Side-chain replacements in a nanobody directed at a DUF3788 protein

The site on this DUF3788 domain-containing protein from Eubacteriales is largely helical, with leucine, valine and phenylalanine side chains lying among glutamates and a lysine. A binder must cover the nonpolar surface while leaving the neighbouring charges with water or a hydrogen-bonding partner. All structures here are computed, and every gain, loss or retention of binding is a prediction, not a measurement.

Target sequence: MDWQDMFFQDNKPTPEQIKAFINSPLWDNLNNALTSTYDVEPKLEYSKCSMQRGWNVKYKKRGKSLCTLYPQEGSFKALVIVNESNRVEVDLFINTCCDYIKQIYSEIDFFKGSKWLMIQIDNTSVLNDTLELIKFRA

Starting nanobody (VHH) sequence: EVQLVESGGGLVQPGGSLRLSCAASDYTSRLLVMGWYRQAPGKGREFVAAINDGGSTNYADSVKGRFTISRDNSKNTVYLQMNSLRAEDTAVYYCAALLSRDTYKLYWGQGTQVTVSS

Predicted complex (target, then binder):
């Protein structure tokens, strides 16, 4: 069952329902890392965008997006924006990341000053690399 | 302010070896990634090799199998062992380090000349 079919705009999921749908310890790991590191709270928002329709979890600090999290059955995706002003720093970091992160980064060109990385969080190596990428936003 | 101090450059014959070193002056900061770039005359700066604080490495295709990057975290030093050197390896080699304090910041060394010539 797709996430957007379980929770319409007028049926906001609870944190427990989100966690149960994702059913991955990586969800708690990422959320705990973000809240403890940046002293921020997640915000649950509904998107009507046809490509990413449904409830998503956003983290912001000082008005800037740290990431946006999209629930999936058994997993989740993280959207992380890389600003072109950090290109040289991020390029060096990416060189030592896992192959999946290198591939995602290489497939997207900078457009209007940023890259929008949609990252599938399926293992600890990807999670750790993603957390470091988010730090460039902070 | 962090300073990167490079050493080990010089003149070497084709097929020879050199070992570059780069020490960071501040060992209290997290050195997330250290690496080497190079710039030949009339060309842009290009990636050579990188190593993160967990020991994971990556190499440019042109140096893979010939160059080895390593790091000693206790000395905040990165090394580049360059074997089987070729004329096309002639360049100024720059150490780079990505440090974490308040935010990530990239630091560069002054560069050291490597010349491969008979």
């Amino acid at each position: 069952m797709d996430w957007q079919d379980m929770f319409f705009q007028d049926n906001k999921p609870t944190p427990e329902q989100i966690k149960a749908f994702i059913n991955s310890p990586l969800w708690d790991n990422l959320n705990n890392a973000l809240t403890s590191t940046y002293d921020v709270e997640p915000k649950l928002e509904y998107s009507k965008c046809s490509m990413q329709r449904g409830w998503n979890v956003k983290y912001k600090k000082r008005g800037k997006s740290l990431c946006t999290l999209y629930p999936q059955e058994g997993s989740f995706k993280a959207l992380v924006i890389v600003n072109e002003s950090n290109r040289v720093e991020v390029d060096l970091f990416i060189n030592t990341c896992c192959d999946y992160i290198k591939q995602i980064y290489s497939e997207i060109d900078f457009f209007k000053g940023s890259k929008w990385l949609m990252i599938q969080i399926d293992n600890t190596s990807v999670l750790n690399d993603t957390l470091e990428l988010i730090k460039f936003r902070a | 302010e962090v300073q990167l101090v490079e050493s080990g450059g010089g003149l070497v014959q084709p097929g020879g070896s050199l070992r570059l070193s780069c020490a960071a002056s501040d060992y209290t900061s997290r050195l997330l990634v250290m690496g080497w770039y190079r710039q030949a005359p009339g060309k842009g700066r290009e990636f050579v090799a990188a190593i993160n604080d967990g020991g994971s490495t990556n190499y440019a295709d042109s140096v893979k199998g010939r160059f080895t990057i390593s790091r000693d975290n206790s000395k905040n030093t990165v090394y580049l062992q360059m074997n089987s050197l070729r004329a096309e390896d002639t360049a100024v080699y720059y150490c780079a380090a990505l440090l974490s304090r308040d935010t990530y910041k990239l630091y560069w060394g002054q560069g050291t000349q490597v010349t491969v010539s008979s």

Residues are numbered sequentially along each chain, not by an antibody scheme. In the starting model, binder L32, V33, Y37 and L98 cover a patch formed by target E89, L92, F93 and F136, and binder L106 rests on target V88 and E89. Binder R30, S100 and Y104 engage the target's charged pair, E132 and K135, while binder F47, N52 and N58 meet target N95 and T96. Each variant is made from, and compared with, the current lead, initially this sequence.

S56N/D102V/T103L/Y104I is predicted to bind better than the starting design. In CDR3, I104 gives up the tyrosine's hydrogen bond to target E132 but stays against K135 and F136. V102 grazes target T37, Y38 and K135, where the aspartate had no steady partner, and L103 lightly touches A138 and K135. N56 in CDR2 remains marginal to target T96. A less polar CDR3 tip may suit this edge of the site, but no single replacement can be credited. All four are carried forward.

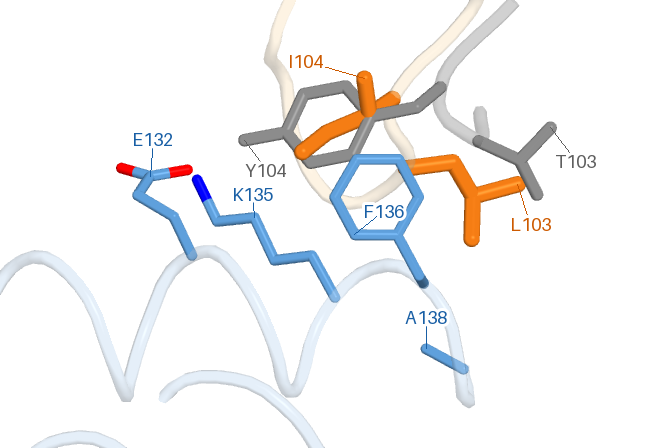
Y104I and T103L beside target E132, K135, F136 and A138, with old side chains in gray, new ones in orange and target residues in blue. Dashes in these pictures mark polar contacts in a single prediction; the description keeps to bonds found in a majority of the models.

A50E/V102Y scores far below the current lead, and no reliable complex is obtained. Binder A50 in CDR2 sits at the fringe of target L92 and T96, where a glutamate would bring a charge close to nonpolar surface. Tyrosine at 102 would also need much more room than valine. Either could be responsible, and neither is kept.

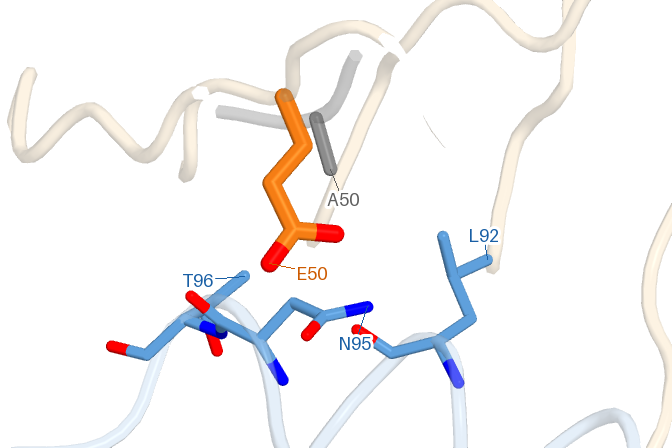
A50E with target L92, N95 and T96.

S100H is predicted to weaken binding. In the current lead, this CDR3 serine hydrogen-bonds to both target E132 and K135, whereas histidine only leans against K135. Binder L32 also loses contact with target F93 and E132, suggesting that the larger ring disturbs the fit beyond its own position. Serine stays.

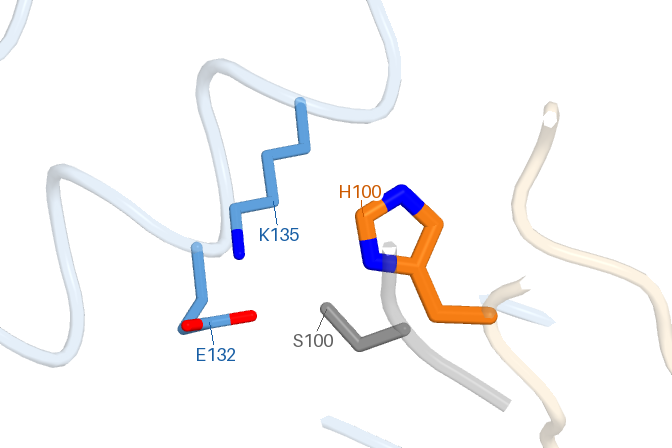
S100H with target E132 and K135.

With L98H, predicted binding is sharply reduced, and the nanobody cannot be placed with confidence. In the current lead, L98 of CDR3 lies against target E89, L92 and F93. A flat, polar imidazole probably matches this mostly nonpolar surface in neither shape nor chemistry, and the leucine is retained.

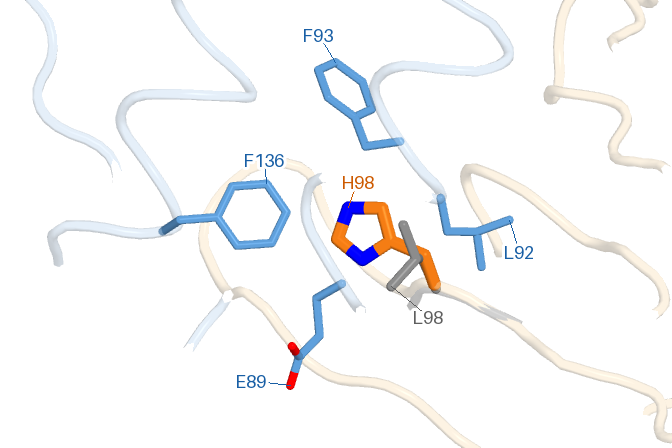
L98H laid onto the earlier design's pose, with target E89, L92, F93 and F136.

L106H is predicted to bind far worse and yields no dependable binding mode. The CDR3 leucine covers target V88 and part of E89. Histidine could in principle pair with a glutamate, but the outcome suggests that nonpolar coverage matters more here. The variant is dropped.

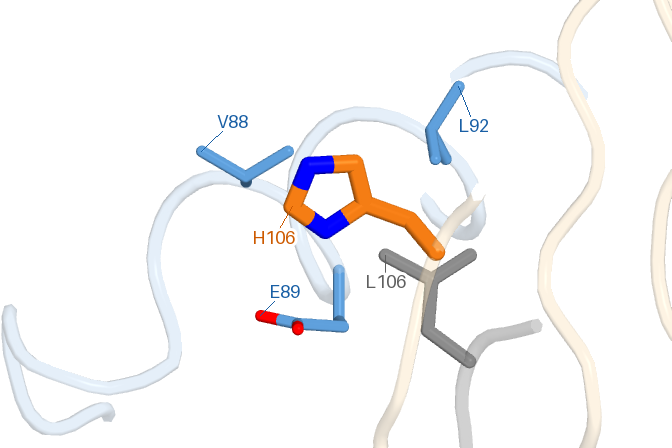
L106H with target V88, E89 and L92.

I51S/N58H/S100P/L106E scores far below the current lead, with no trustworthy model of the complex. Binder I51 only skims target T96, but the other replacements disturb established contacts. Histidine displaces the N58 amide that bonds to target N95, proline removes the S100 hydroxyl, and glutamate at 106 would face the like charge of target E89. Their contributions cannot be separated, and none is adopted.

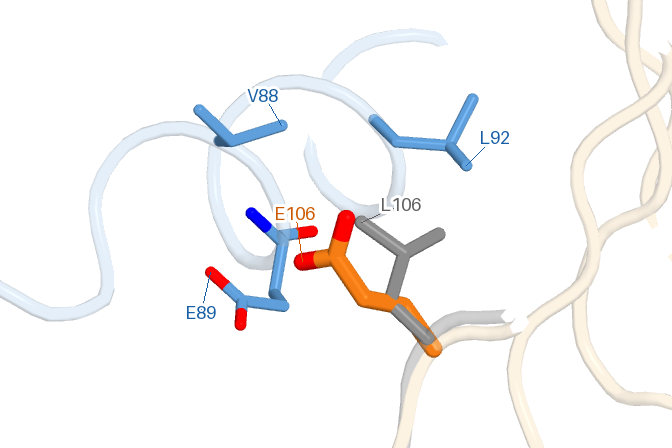
L106E laid onto the earlier design's pose, with target V88, E89 and L92.

G54Y/N58G is predicted to strengthen binding. Both positions are in CDR2. Y54 makes light contact with target N128, where glycine had no steady partner, while G58 surrenders the asparagine's hydrogen bonds to target N95, including that to its backbone. The contacts do not readily explain the gain. Exposed hydrogen bonds compete with water and can be worth little, which may make their loss affordable. The pair enters the current lead together.

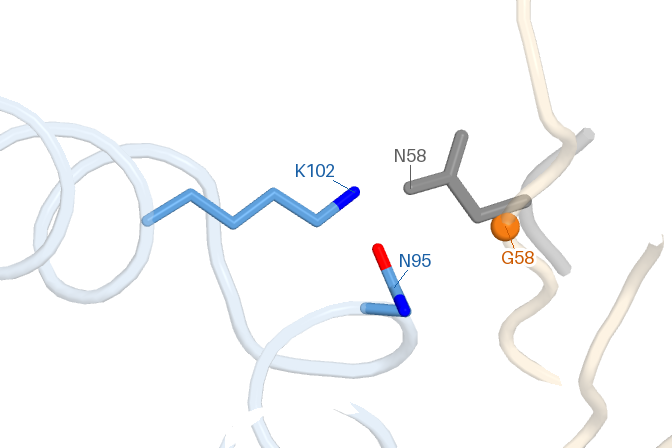
N58G with target N95 and K102.

L103S improves predicted binding. Leucine and serine both rest against target A138, but the backbone of neighbouring binder V102 now forms a hydrogen bond to target Y38. A small polar side chain plausibly suits this rim position and lets the CDR3 tip settle, although the new bond need not be the cause. This variant becomes the current lead.

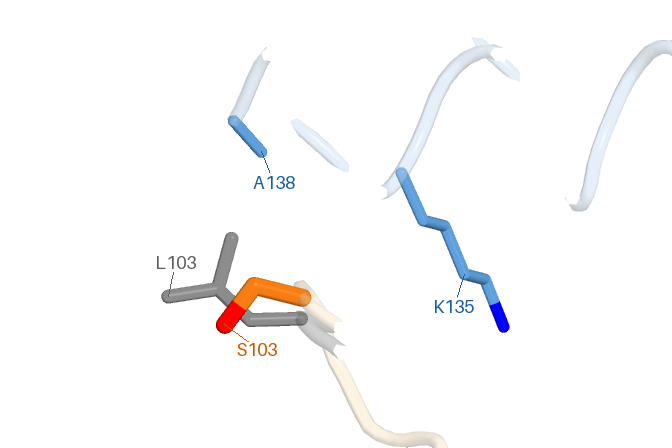
L103S with target K135 and A138.

Predicted binding is essentially unchanged by S29V/R101D. Position 29 in CDR1 has no steady target contact with either residue. Position 101 in CDR3 bonds to target K135 through its backbone, which probably explains why reversing the side-chain charge is tolerated. Binder V102 shifts its packing from target Y38 to T37. The current lead stands.

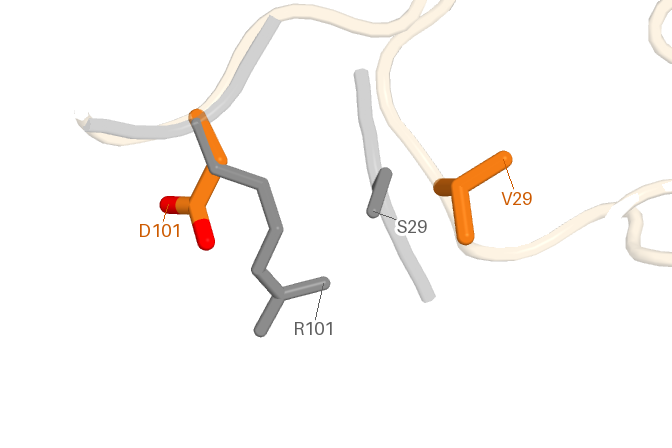
R101D and S29V, with no target residue close enough to be drawn.

S100N/R101S is predicted to bind worse. N100 keeps a hydrogen bond to target K135 but not to E132, and S101 loses the backbone bond to K135. Binder V102 also parts from target Y38, and framework F47 from target L92. Since aspartate is tolerated at 101, the larger side chain at 100 is a plausible cause, but this pair does not isolate it. Both replacements are discarded.

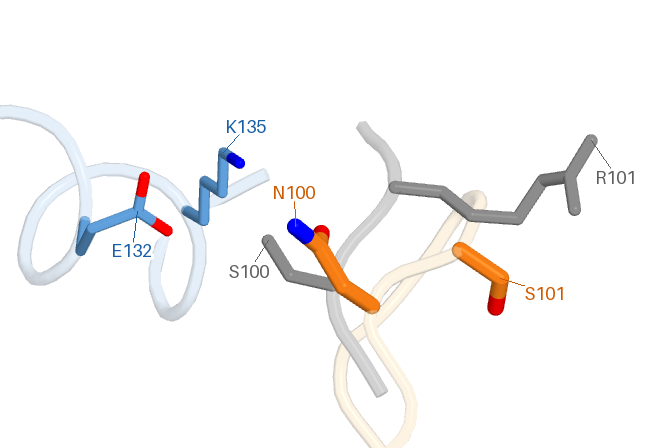
S100N and R101S with target E132 and K135.

L99V scores about level with the current lead. Neither side chain at this CDR3 position steadily touches the target. The model loses the hydrogen bonds from binder S100 to target E132 and from the binder V102 backbone to target Y38, so neither appears indispensable. The value of serine at 100 may therefore lie partly in its small size. L99V is not carried forward.

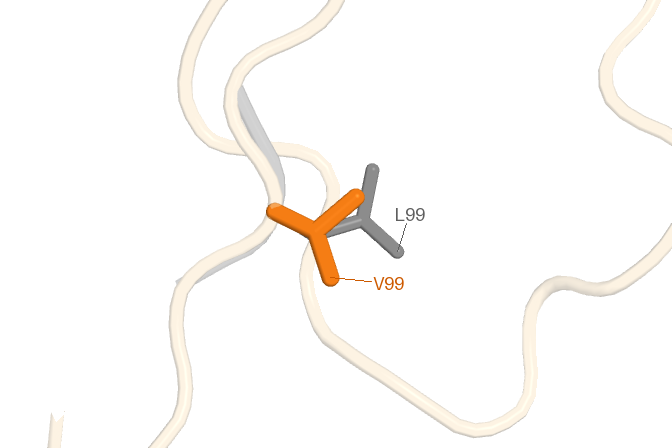
L99V, with no target residue near enough to be shown.

S103T leaves predicted binding about the same. Threonine contacts target A138 as serine does, keeping the hydroxyl and adding only a methyl group. The position seems to accept either small hydroxyl-bearing residue, and serine remains in the current lead.

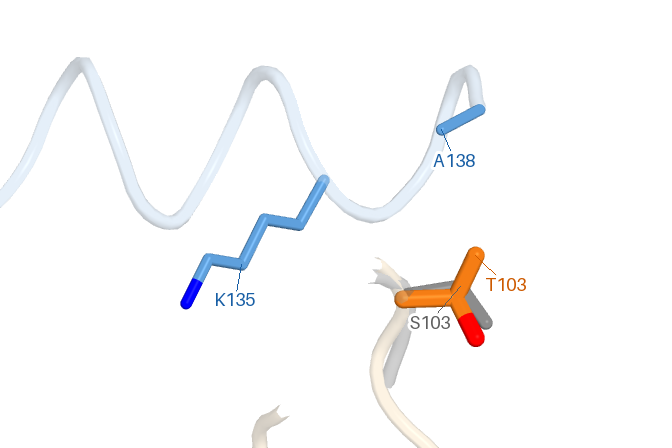
S103T with target K135 and A138.

With R30V/S103D, predicted binding is reduced. R30 in CDR1 forms a salt bridge with target E132, though it also lies near the like charge of K135; valine reaches neither. D103 leaves target A138 and only brushes K135, and the binder V102 backbone bond to target Y38 disappears. The cost could arise at either position, and the pair is set aside.

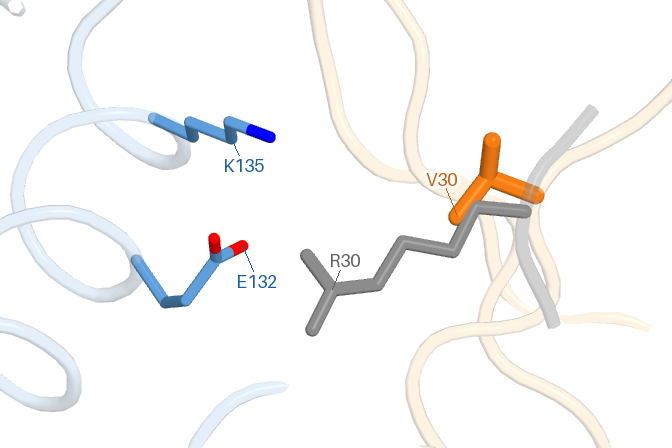
R30V with target E132 and K135.

G58L is predicted to weaken binding greatly. The leucine lies against target N95, which glycine hardly reaches, but binder F47 loses its contacts with target L92 and N95. A bulky nonpolar group, unable to hydrogen-bond to N95 as the original asparagine did, may push this side of the framework away. Glycine is kept.

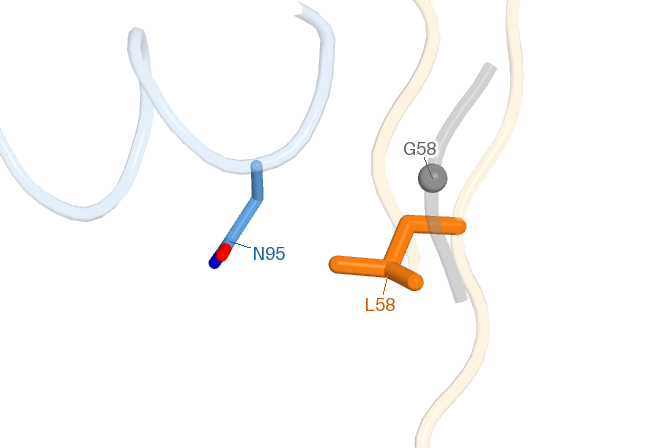
G58L with target N95.

R30N/G58S is predicted to bind about as well as the current lead. N30 forfeits the salt bridge to target E132, while S58 contacts target N95 and hydrogen-bonds to its backbone. Binder N56 gains a bond to the target T96 backbone and I104 reaches target E132, although F47 leaves target L92. The salt bridge may matter little, or the gains may offset its loss. The current lead is unchanged.

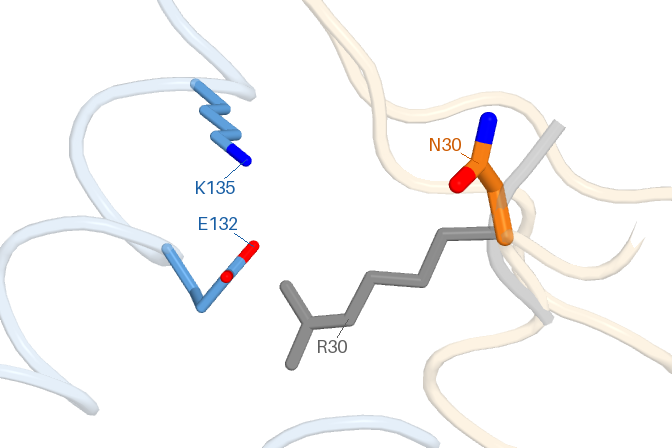
R30N with target E132 and K135.

L98I scores far below the current lead. Isoleucine still meets target E89 and L92 but no longer reaches F93. Binder L32 loses target F93 and E132, the R30 salt bridge breaks, and binder D53 approaches the like charge of E132; a new hydrogen bond from N52 to target T96 does not compensate. Because these side chains are isomers, the result points to shape, with branching nearer the backbone apparently upsetting the whole fit. Leucine stays.

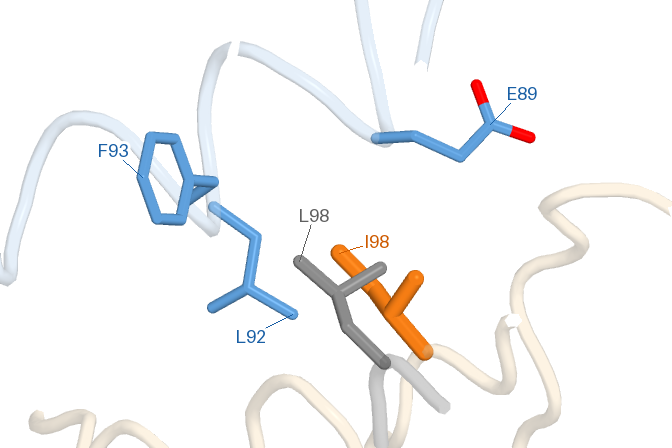
L98I with target E89, L92 and F93.

For R30K/L98F/V102N/S103D, predicted binding is greatly reduced. F98 contacts target E89 and F136 but leaves L92 and F93, and K30, N102 and D103 have no steady partners. Binder L32 again loses target F93 and E132, while D53 and Y54 move toward E132 and N52 trades its bond to the target T96 backbone for another to that residue. The resemblance to L98I suggests a poor fit at 98, but the other replacements may contribute. None is retained.

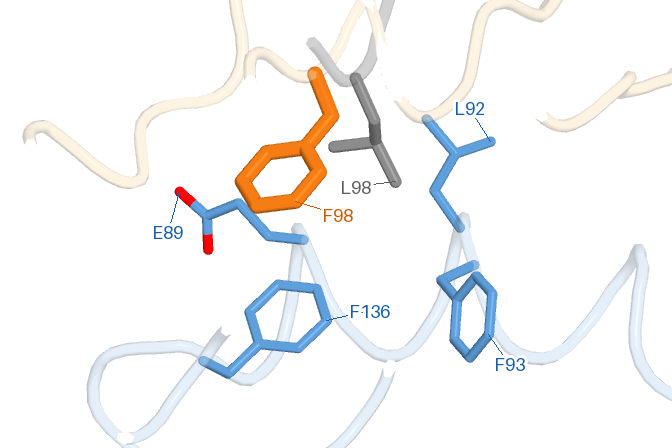
L98F with target E89, L92, F93 and F136.

The best design overall is the one reached with L103S. It differs from the start by G54Y/S56N/N58G/D102V/T103S/Y104I, has a confidently modelled interface, and is predicted to bind far better.

Final nanobody sequence: EVQLVESGGGLVQPGGSLRLSCAASDYTSRLLVMGWYRQAPGKGREFVAAINDYGNTGYADSVKGRFTISRDNSKNTVYLQMNSLRAEDTAVYYCAALLSRVSIKLYWGQGTQVTVSS

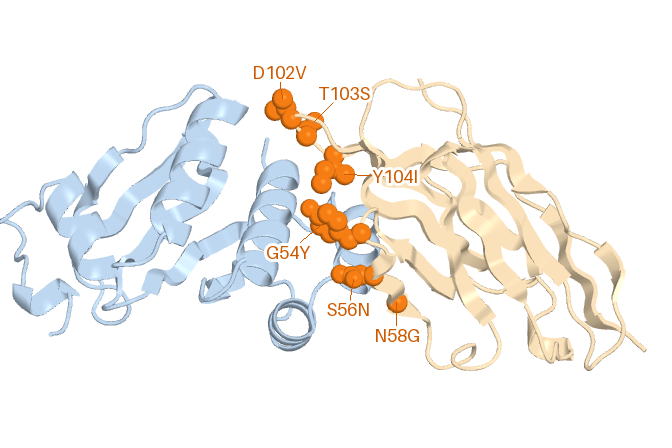
The final complex, with the target in pale blue, the binder in pale orange and side chains that differ from the start as orange spheres.

The predictions favor a closely fitted nonpolar core over target V88, E89, L92 and F93. Binder 98 needs leucine among the residues tried, with even isoleucine disfavored, and 106 likewise prefers leucine to histidine. Binder L32, V33, Y37 and F47 complete this surface and N52 bonds to the target T96 backbone, though none of these was varied.

Around that core, the models favor a small serine at binder 100 beside target E132 and K135, serine or threonine at 103 against target A138, and glycine or possibly serine at 58 near target N95. V102 against target Y38, I104 against K135 and F136, and Y54 belong to favorable combinations but are not individually established, and the need for the R30 salt bridge is uncertain. Binder 29, 99 and 101 appear more permissive. The clearest things to avoid are a reshaped side chain at 98, histidine at 100 or 106, and a bulky nonpolar group at 58. Acidic residues at 50, 103 and 106 are also suspect, although they appear only in combinations.